User: The target is a bacterial HicB family protein: MMRYRGYEARVEPDPRAGILHGEVVGIRDVITFQAESADQIEQAFHDSVDYYLGFCRRRGEHPETPGQ
The starting antibody Fv, numbered sequentially along each chain, is: VH: QVQLVQSGAEVKKPGASVKVSCKASGYTFTSQYSHWVRQAPGQGLEWMGTINHFLGETNYAQKFQGRVSMTRDTSTSTVYMELSSLRYEDTAVYYCARLRHFQVNKYVIFPFGGFAYWGQGTLVTVSS VL: QSVLTQPASVSGSPGQSITISCTGTSSDSRDLYYVSWYQQHPGKAPKLMIYEVNQRASGVSSRFSGSKSGNTASLTISGLQAEDEADYYCFSNPGRYLWVFGGGTKLTVL

Modelled complex:
Amino acid sequence: MMRYRGYEARVEPDPRAGILHGEVVGIRDVITFQAESADQIEQAFHDSVDYYLGFCRRRGEHPETPGQ
Amino acid sequence: QVQLVQSGAEVKKPGASVKVSCKASGYTFTSQYSHWVRQAPGQGLEWMGTINHFLGETNYAQKFQGRVSMTRDTSTSTVYMELSSLRYEDTAVYYCARLRHFQVNKYVIFPFGGFAYWGQGTLVTVSS
Amino acid sequence: QSVLTQPASVSGSPGQSITISCTGTSSDSRDLYYVSWYQQHPGKAPKLMIYEVNQRASGVSSRFSGSKSGNTASLTISGLQAEDEADYYCFSNPGRYLWVFGGGTKLTVL
Repeated sequence: MMRYRGYEARVEPDPRAGILHGEVVGIRDVITFQAESADQIEQAFHDSVDYYLGFCRRRGEHPETPGQ
Repeated sequence: QVQLVQSGAEVKKPGASVKVSCKASGYTFTSQYSHWVRQAPGQGLEWMGTINHFLGETNYAQKFQGRVSMTRDTSTSTVYMELSSLRYEDTAVYYCARLRHFQVNKYVIFPFGGFAYWGQGTLVTVSS
Repeated sequence: QSVLTQPASVSGSPGQSITISCTGTSSDSRDLYYVSWYQQHPGKAPKLMIYEVNQRASGVSSRFSGSKSGNTASLTISGLQAEDEADYYCFSNPGRYLWVFGGGTKLTVL
């Protein structure tokens, strides 16, 4: 399981499509990402968390803190 | 252009099951979620559940737990909703719907954008 | 049972502005983070009007706008026209896979 800025994600391969699918876990929002390689999926995870945090900040909303 | 085409109207007896299909075109099927929403005559919209096309994972509204089953067939770009043990109050129009994609970059798609794409609806009538 | 409360009906005259409210049943402001609004004419599928609280969907008139304050989201329609007569629903995600519509508001243009 990948970790970034206090968030965790799980990744599953899709052998039919040749892609990796990821999902941030432990929060109420559904945040997903996908990529074609292990290097790209880690960057996609980081991008998804960074965008989520920026989205919350721009709207004046507090992001959900996983697990706590 | 994204299009969602549903199967035709059905008439069922109480206690039977119904299976509604929704065929999608114009997007990569396996990286999407499909949702099912119903509307009884003269009533509001009711969210039933969702299926992840890639993982096949489902999440159902508590009201439908144990009676609803959502599946997909990636080879035909089709999702299915099956509702069992039908009652008279299950008479409704059943819609499949898909969220607007918000694409942050090549790899990140956020499902925040509301239901931009709807099937035409499938009337299911439960009567004796 | 909806966790998003809307008035059952609202009315206005052509040319006026009206606002339809959507109130979360809890005090958790996250209930309304991603509110979207749908217009539905009789016999038709719902049409997305507003997403992410205040973003207009493609092809939607600038007469429609959305906002949020505290635990209430609002859809405002300015310059009312006869074609705006429809049912309106808010929608949000108050929990993971807990997606819910408000009860709906019938708008009458008098």

Model: All structures here are model-generated, and the binding effects are predicted from them rather than measured.

User: What does VL R96T, in CDR-L3, do?

Model: Predicted affinity falls, so the starting design stays the parent. A long, charged side chain becomes short and neutral, but neither version is placed reliably on the target, so contacts cannot explain the drop.

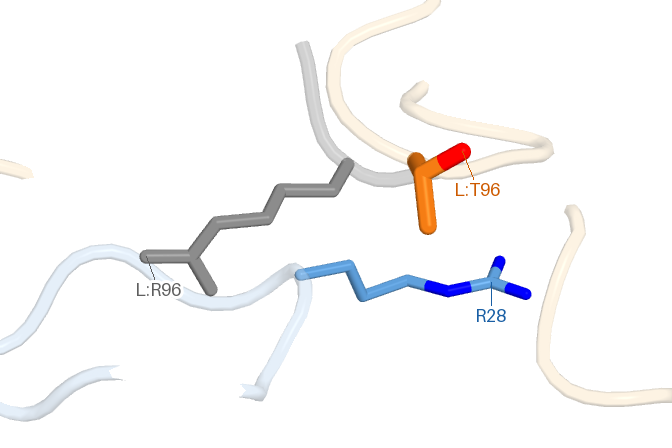
VL R96T near target Arg28, with the old binder overlaid on the new pose; old side chains are gray, new ones orange and target residues blue. Dashes in these pictures mark polar contacts in a single prediction; only those that persist from model to model count as bonds in the text.

User: What about VH V108Y in CDR-H3 with VL Y34V in CDR-L1?

Model: The variant scores level with the parent and is set aside. One loop gains an aromatic ring and the other loses one, but the binding mode remains too uncertain to interpret.

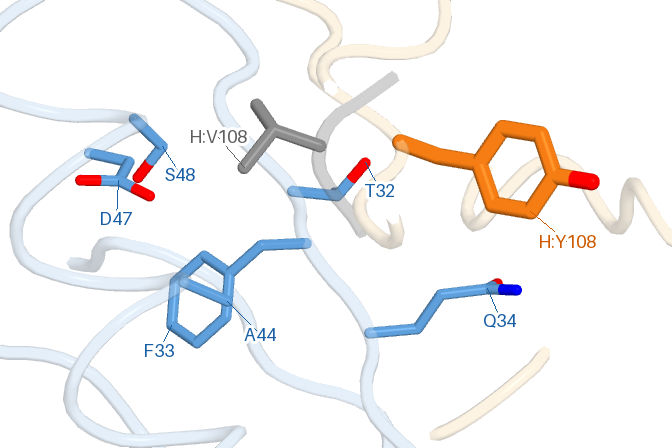
VH V108Y with target Thr32, Phe33, Gln34, Ala44, Asp47 and Ser48.

User: And VL Y34R alone?

Model: Predicted affinity rises sharply, and this becomes the parent. With tyrosine there was no dependable pose; now Arg34 forms salt bridges with Asp29 and Glu61 in the target's loops. Pairing with those acids plausibly anchors the antibody, despite the like charge of target Arg59 nearby.

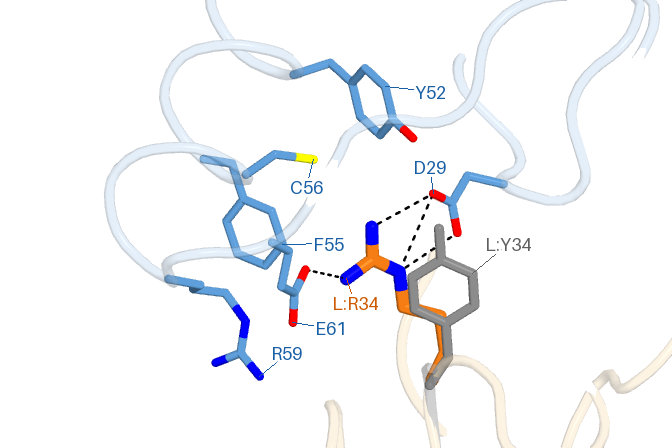
VL Y34R near target Asp29, Arg59 and Glu61, with the old binder overlaid on the new pose.

User: What happens with VH T30L in CDR-H1 plus VH V108H?

Model: By the model, this variant is less likely to bind. VH position 30 only grazes the target either way. Val108 rests against Ala44 and Ser48 on a target helix, and histidine also reaches Asp47 and Tyr51, but VH Asn105 loses its hydrogen bond to Asp47. The larger, polar ring may fit poorly, though neither mutation can be blamed alone.

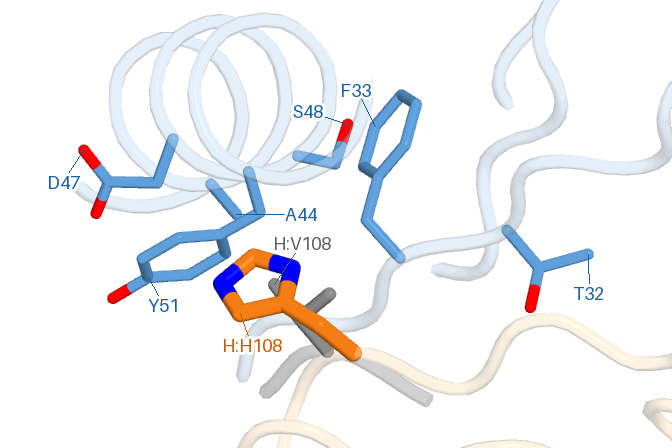
VH V108H with target Ala44, Asp47, Ser48 and Tyr51.

User: How does VH Y107F, in CDR-H3, fare?

Model: Predicted affinity holds steady. Phenylalanine keeps tyrosine's backbone hydrogen bond with target Gln34 and its packing against Gln34, Ala35, Gln40 and Ala44. The hydrogen bond to Gln40 goes, suggesting that the hydroxyl adds little.

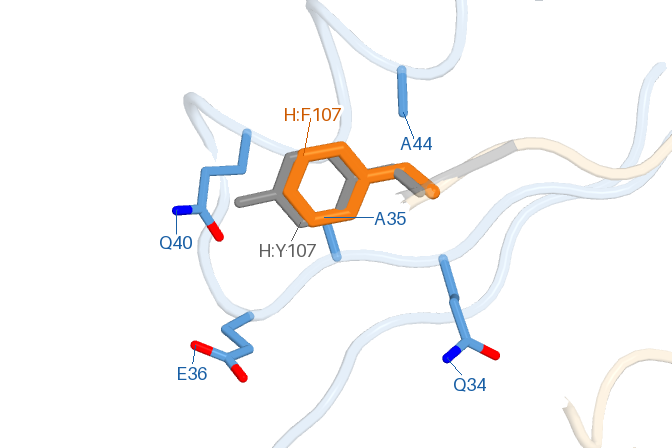
VH Y107F with target Gln34, Ala35, Gln40 and Ala44.

User: What about VL R96Y?

Model: It scores about the same as the parent. Arg96 merely brushes target Gly26 and Arg28, whereas tyrosine lies along Gly26, Ile27 and Arg28 and hydrogen-bonds to the Gly26 backbone. The closer contact brings no evident benefit.

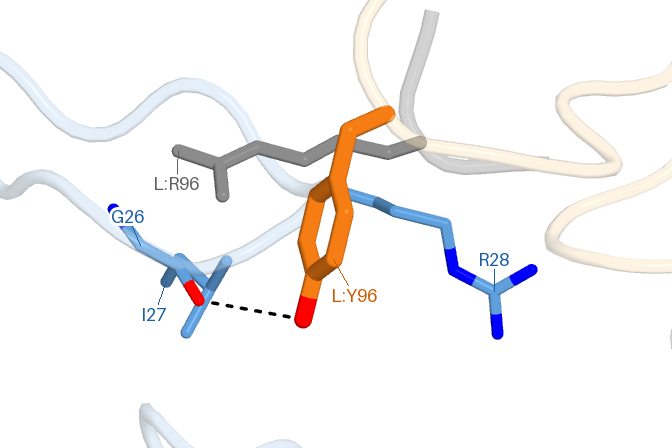
VL R96Y with target Gly26, Ile27 and Arg28.

User: And VH F110W, in CDR-H3?

Model: The model finds it about as likely to bind. Phe110 sits against target Ile31, Tyr51 and Tyr52, and tryptophan extends to Asp29 and Phe55 too. This largely hydrophobic patch appears to accept either ring without rewarding extra size.

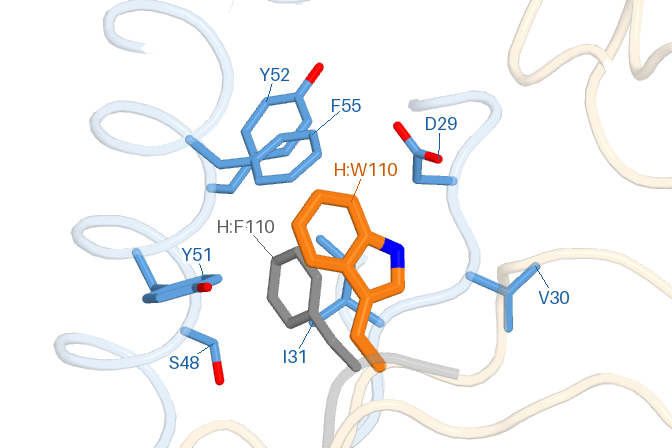
VH F110W with target Asp29, Ile31, Tyr51, Tyr52 and Phe55.

User: What does VL R96N do?

Model: This variant scores below the parent. Asparagine makes no lasting target contact where arginine made light ones. Elsewhere, VH Asn105 loses target Asp47 and VL Glu52 loses target Phe55, although VH Ile109 gains backbone bonding to target Thr32. Since threonine also fared worse, short side chains may suit this position poorly.

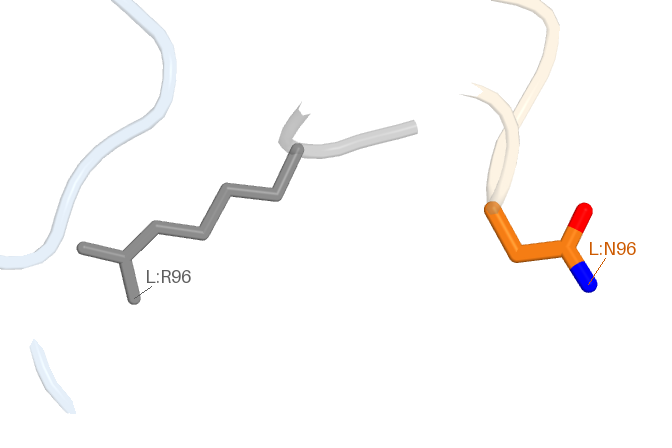
VL R96N, with the old binder overlaid on the new pose and no target residue close enough to draw.

User: How about VH Y107H?

Model: Predicted affinity is essentially unchanged. Histidine gives up tyrosine's contacts with target Gln40 and Ala44, but still touches Ala35 and adds a hydrogen bond to the Gln34 backbone. The backbone-to-backbone bond with Gln34 survives and may matter more than the ring's identity.

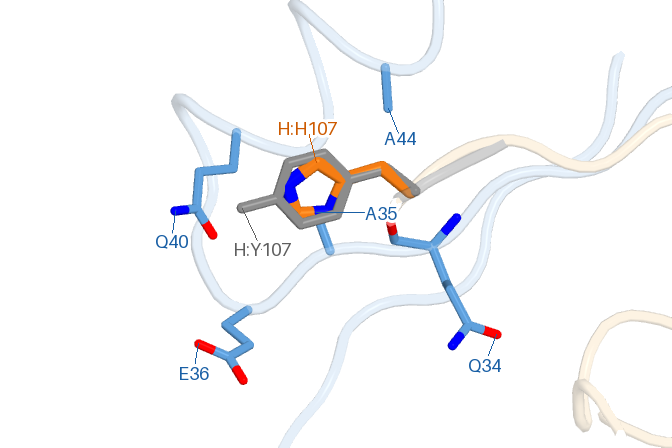
VH Y107H with target Gln34, Ala35, Gln40 and Ala44.

User: And VH V108N?

Model: Predicted affinity falls. Valine's packing against target Ala44 and Ser48 is replaced by hydrogen bonds to the Ala44 backbone and Ser48. Meanwhile, VH Asn105 loses target Asp47, and VH Tyr107 loses target Ala35 and Gln40. The new polar bonds apparently cannot make up for the lost packing and disturbed neighbours.

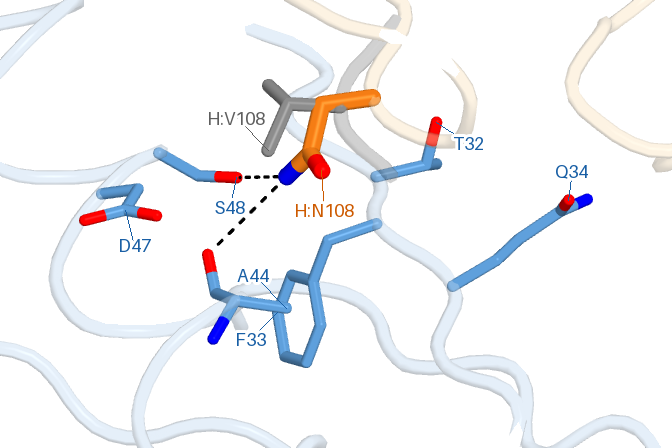
VH V108N with target Ala44, Asp47 and Ser48.

User: What about VH E57I, in CDR-H2?

Model: The variant scores on a par with the parent. Glu57 forms a salt bridge with target Arg10, while isoleucine finds no stable partner. That bridge seems dispensable, perhaps because water competes for both charges.

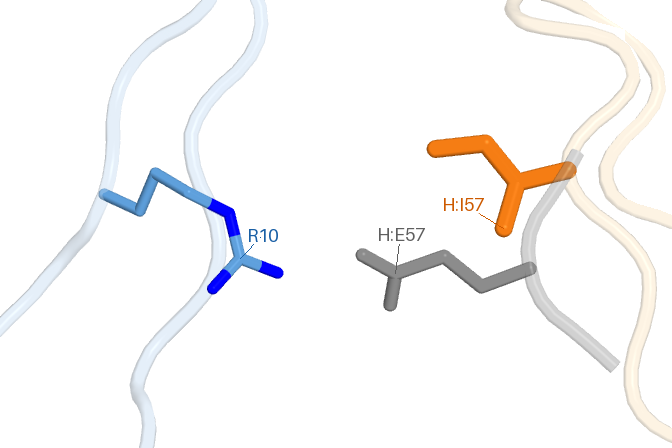
VH E57I with target Arg10.

User: And VH N105D, in CDR-H3?

Model: Binding becomes less likely, by the model. Asn105 hydrogen-bonds to target Asp47, but aspartate keeps no steady contact, and VH Tyr107 loses its bond to target Gln40. Aspartate lacks the amide's hydrogen-bond donor and probably repels Asp47.

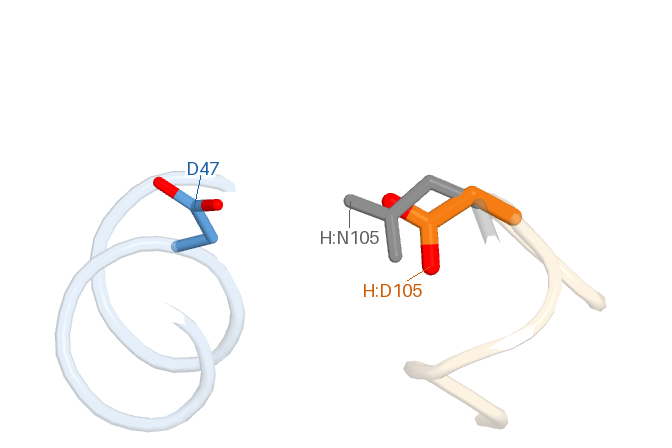
VH N105D with target Asp47.

User: What if VH V104W and VH Y107K come together in CDR-H3?

Model: Predicted affinity hardly moves. Val104 touches target Tyr51, and tryptophan adds Phe55. Lys107 loses tyrosine's contacts with target Ala35 and Gln40 but preserves the Gln34 backbone bond. VH Asn105 also lets go of target Asp47, so gains and losses could be cancelling. The parent still carries only VL Y34R.

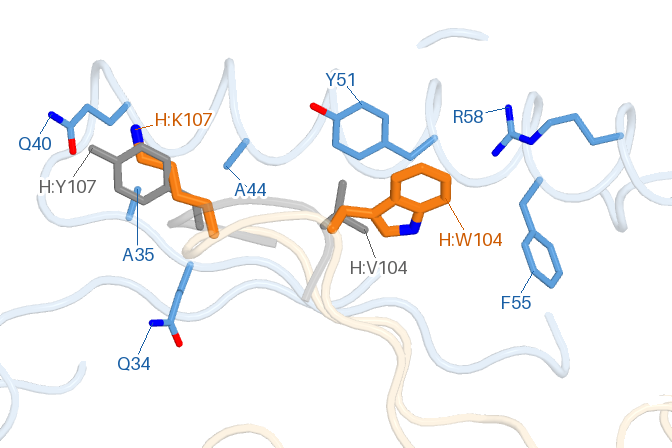
VH V104W and Y107K with target Gln34, Ala44, Tyr51 and Phe55.

User: What does VH P111H, in CDR-H3, do?

Model: It scores far above the parent and takes its place. Proline simply leans on target Val30. Histidine keeps that contact, bonds backbone to backbone with Val30, and both touches and hydrogen-bonds to target Thr32. VH Ile109 also gains a backbone bond with Thr32. Proline has no backbone NH to donate, so replacing it probably lets the loop pair more fully along the target's strand.

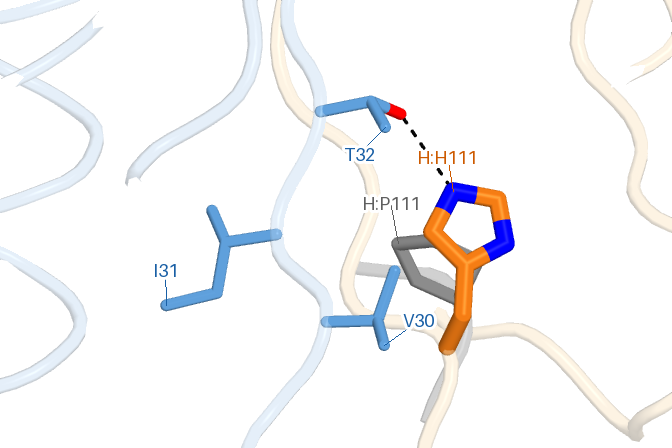
VH P111H with target Val30, Ile31 and Thr32.

User: How about VH L55F in CDR-H2 with VL P94M in CDR-L3?

Model: Predicted affinity rises, making this the new parent. Leu55 contacts target Glu12 and His21, and phenylalanine also covers Arg10, its flat ring plausibly suiting this strand surface. Met94 only skims target Arg28, losing proline's backbone hydrogen bond. VH Tyr33 and Asn52 regain contacts with target Glu23 that P111H had cost. Neither mutation appears alone, so the credit cannot be divided.

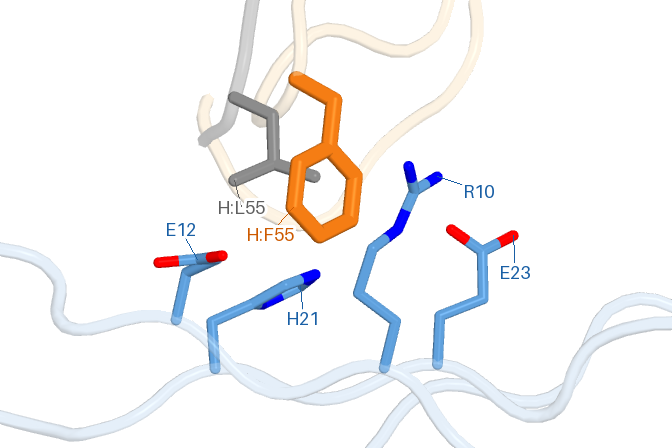
VH L55F with target Arg10, Glu12, His21 and Glu23.

User: And VL R96K?

Model: The model rates it about equally likely to bind, so the parent stays. Arg96 now forms a salt bridge with target Glu23 and hydrogen-bonds to the backbone of target Val24 and Ile27, while lysine just brushes Arg28. The contacts do not explain why that loss costs so little.

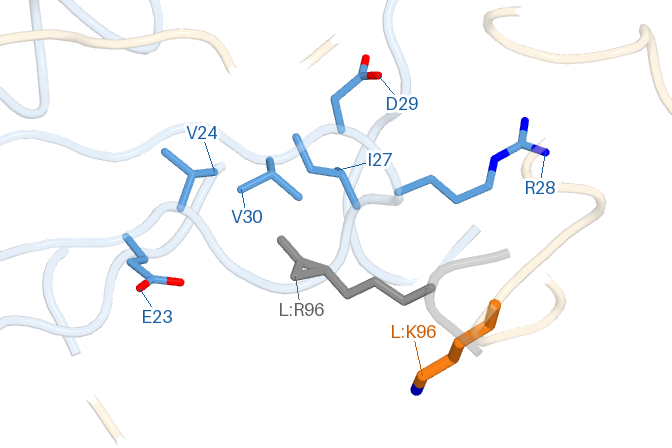
VL R96K with target Glu23, Val24, Ile27 and Arg28.

User: Which design comes out best overall?

Model: The one carrying VH L55F and P111H with VL Y34R and P94M scores far above the start and has a confidently modelled interface: VH: QVQLVQSGAEVKKPGASVKVSCKASGYTFTSQYSHWVRQAPGQGLEWMGTINHFFGETNYAQKFQGRVSMTRDTSTSTVYMELSSLRYEDTAVYYCARLRHFQVNKYVIFHFGGFAYWGQGTLVTVSS VL: QSVLTQPASVSGSPGQSITISCTGTSSDSRDLYRVSWYQQHPGKAPKLMIYEVNQRASGVSSRFSGSKSGNTASLTISGLQAEDEADYYCFSNMGRYLWVFGGGTKLTVL

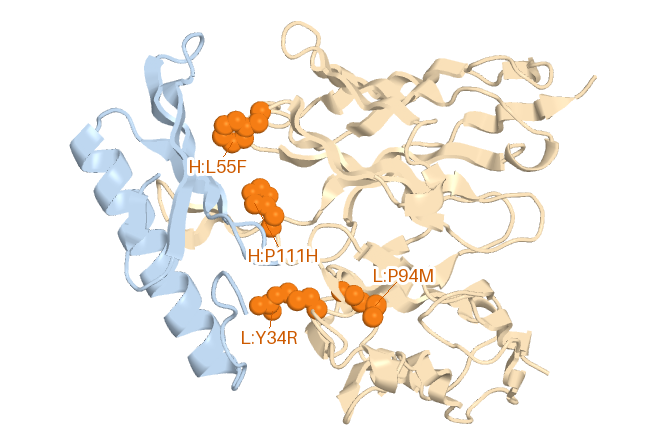
The whole final complex, with the target pale blue, the binder pale orange and side chains that differ from the start as orange spheres.

User: What does this target want from a binder?

Model: The predictions favor arginine at VL 34, facing target Asp29 and Glu61, and a CDR-H3 whose backbone pairs with target Val30, Thr32 and Gln34 through VH 111, 109 and 107. Histidine beats proline at VH 111, while VH 107 tolerates several side chains.

Aromatic rings at VH 110 and 112 cover target Ile31, Tyr52 and Phe55. Phenylalanines at VH 54 and 55 lie over target Glu12 and His21, though the gain with Phe55 in VH is shared with VL Met94. VH Tyr33 and Asn52 supply hydrogen bonds to target Glu23.

The predictions favor keeping a small nonpolar residue at VH 108, and avoiding aspartate at VH 105, beside target Asp47, and short polar residues at VL 96. Extra contacts alone do not reliably raise predicted affinity.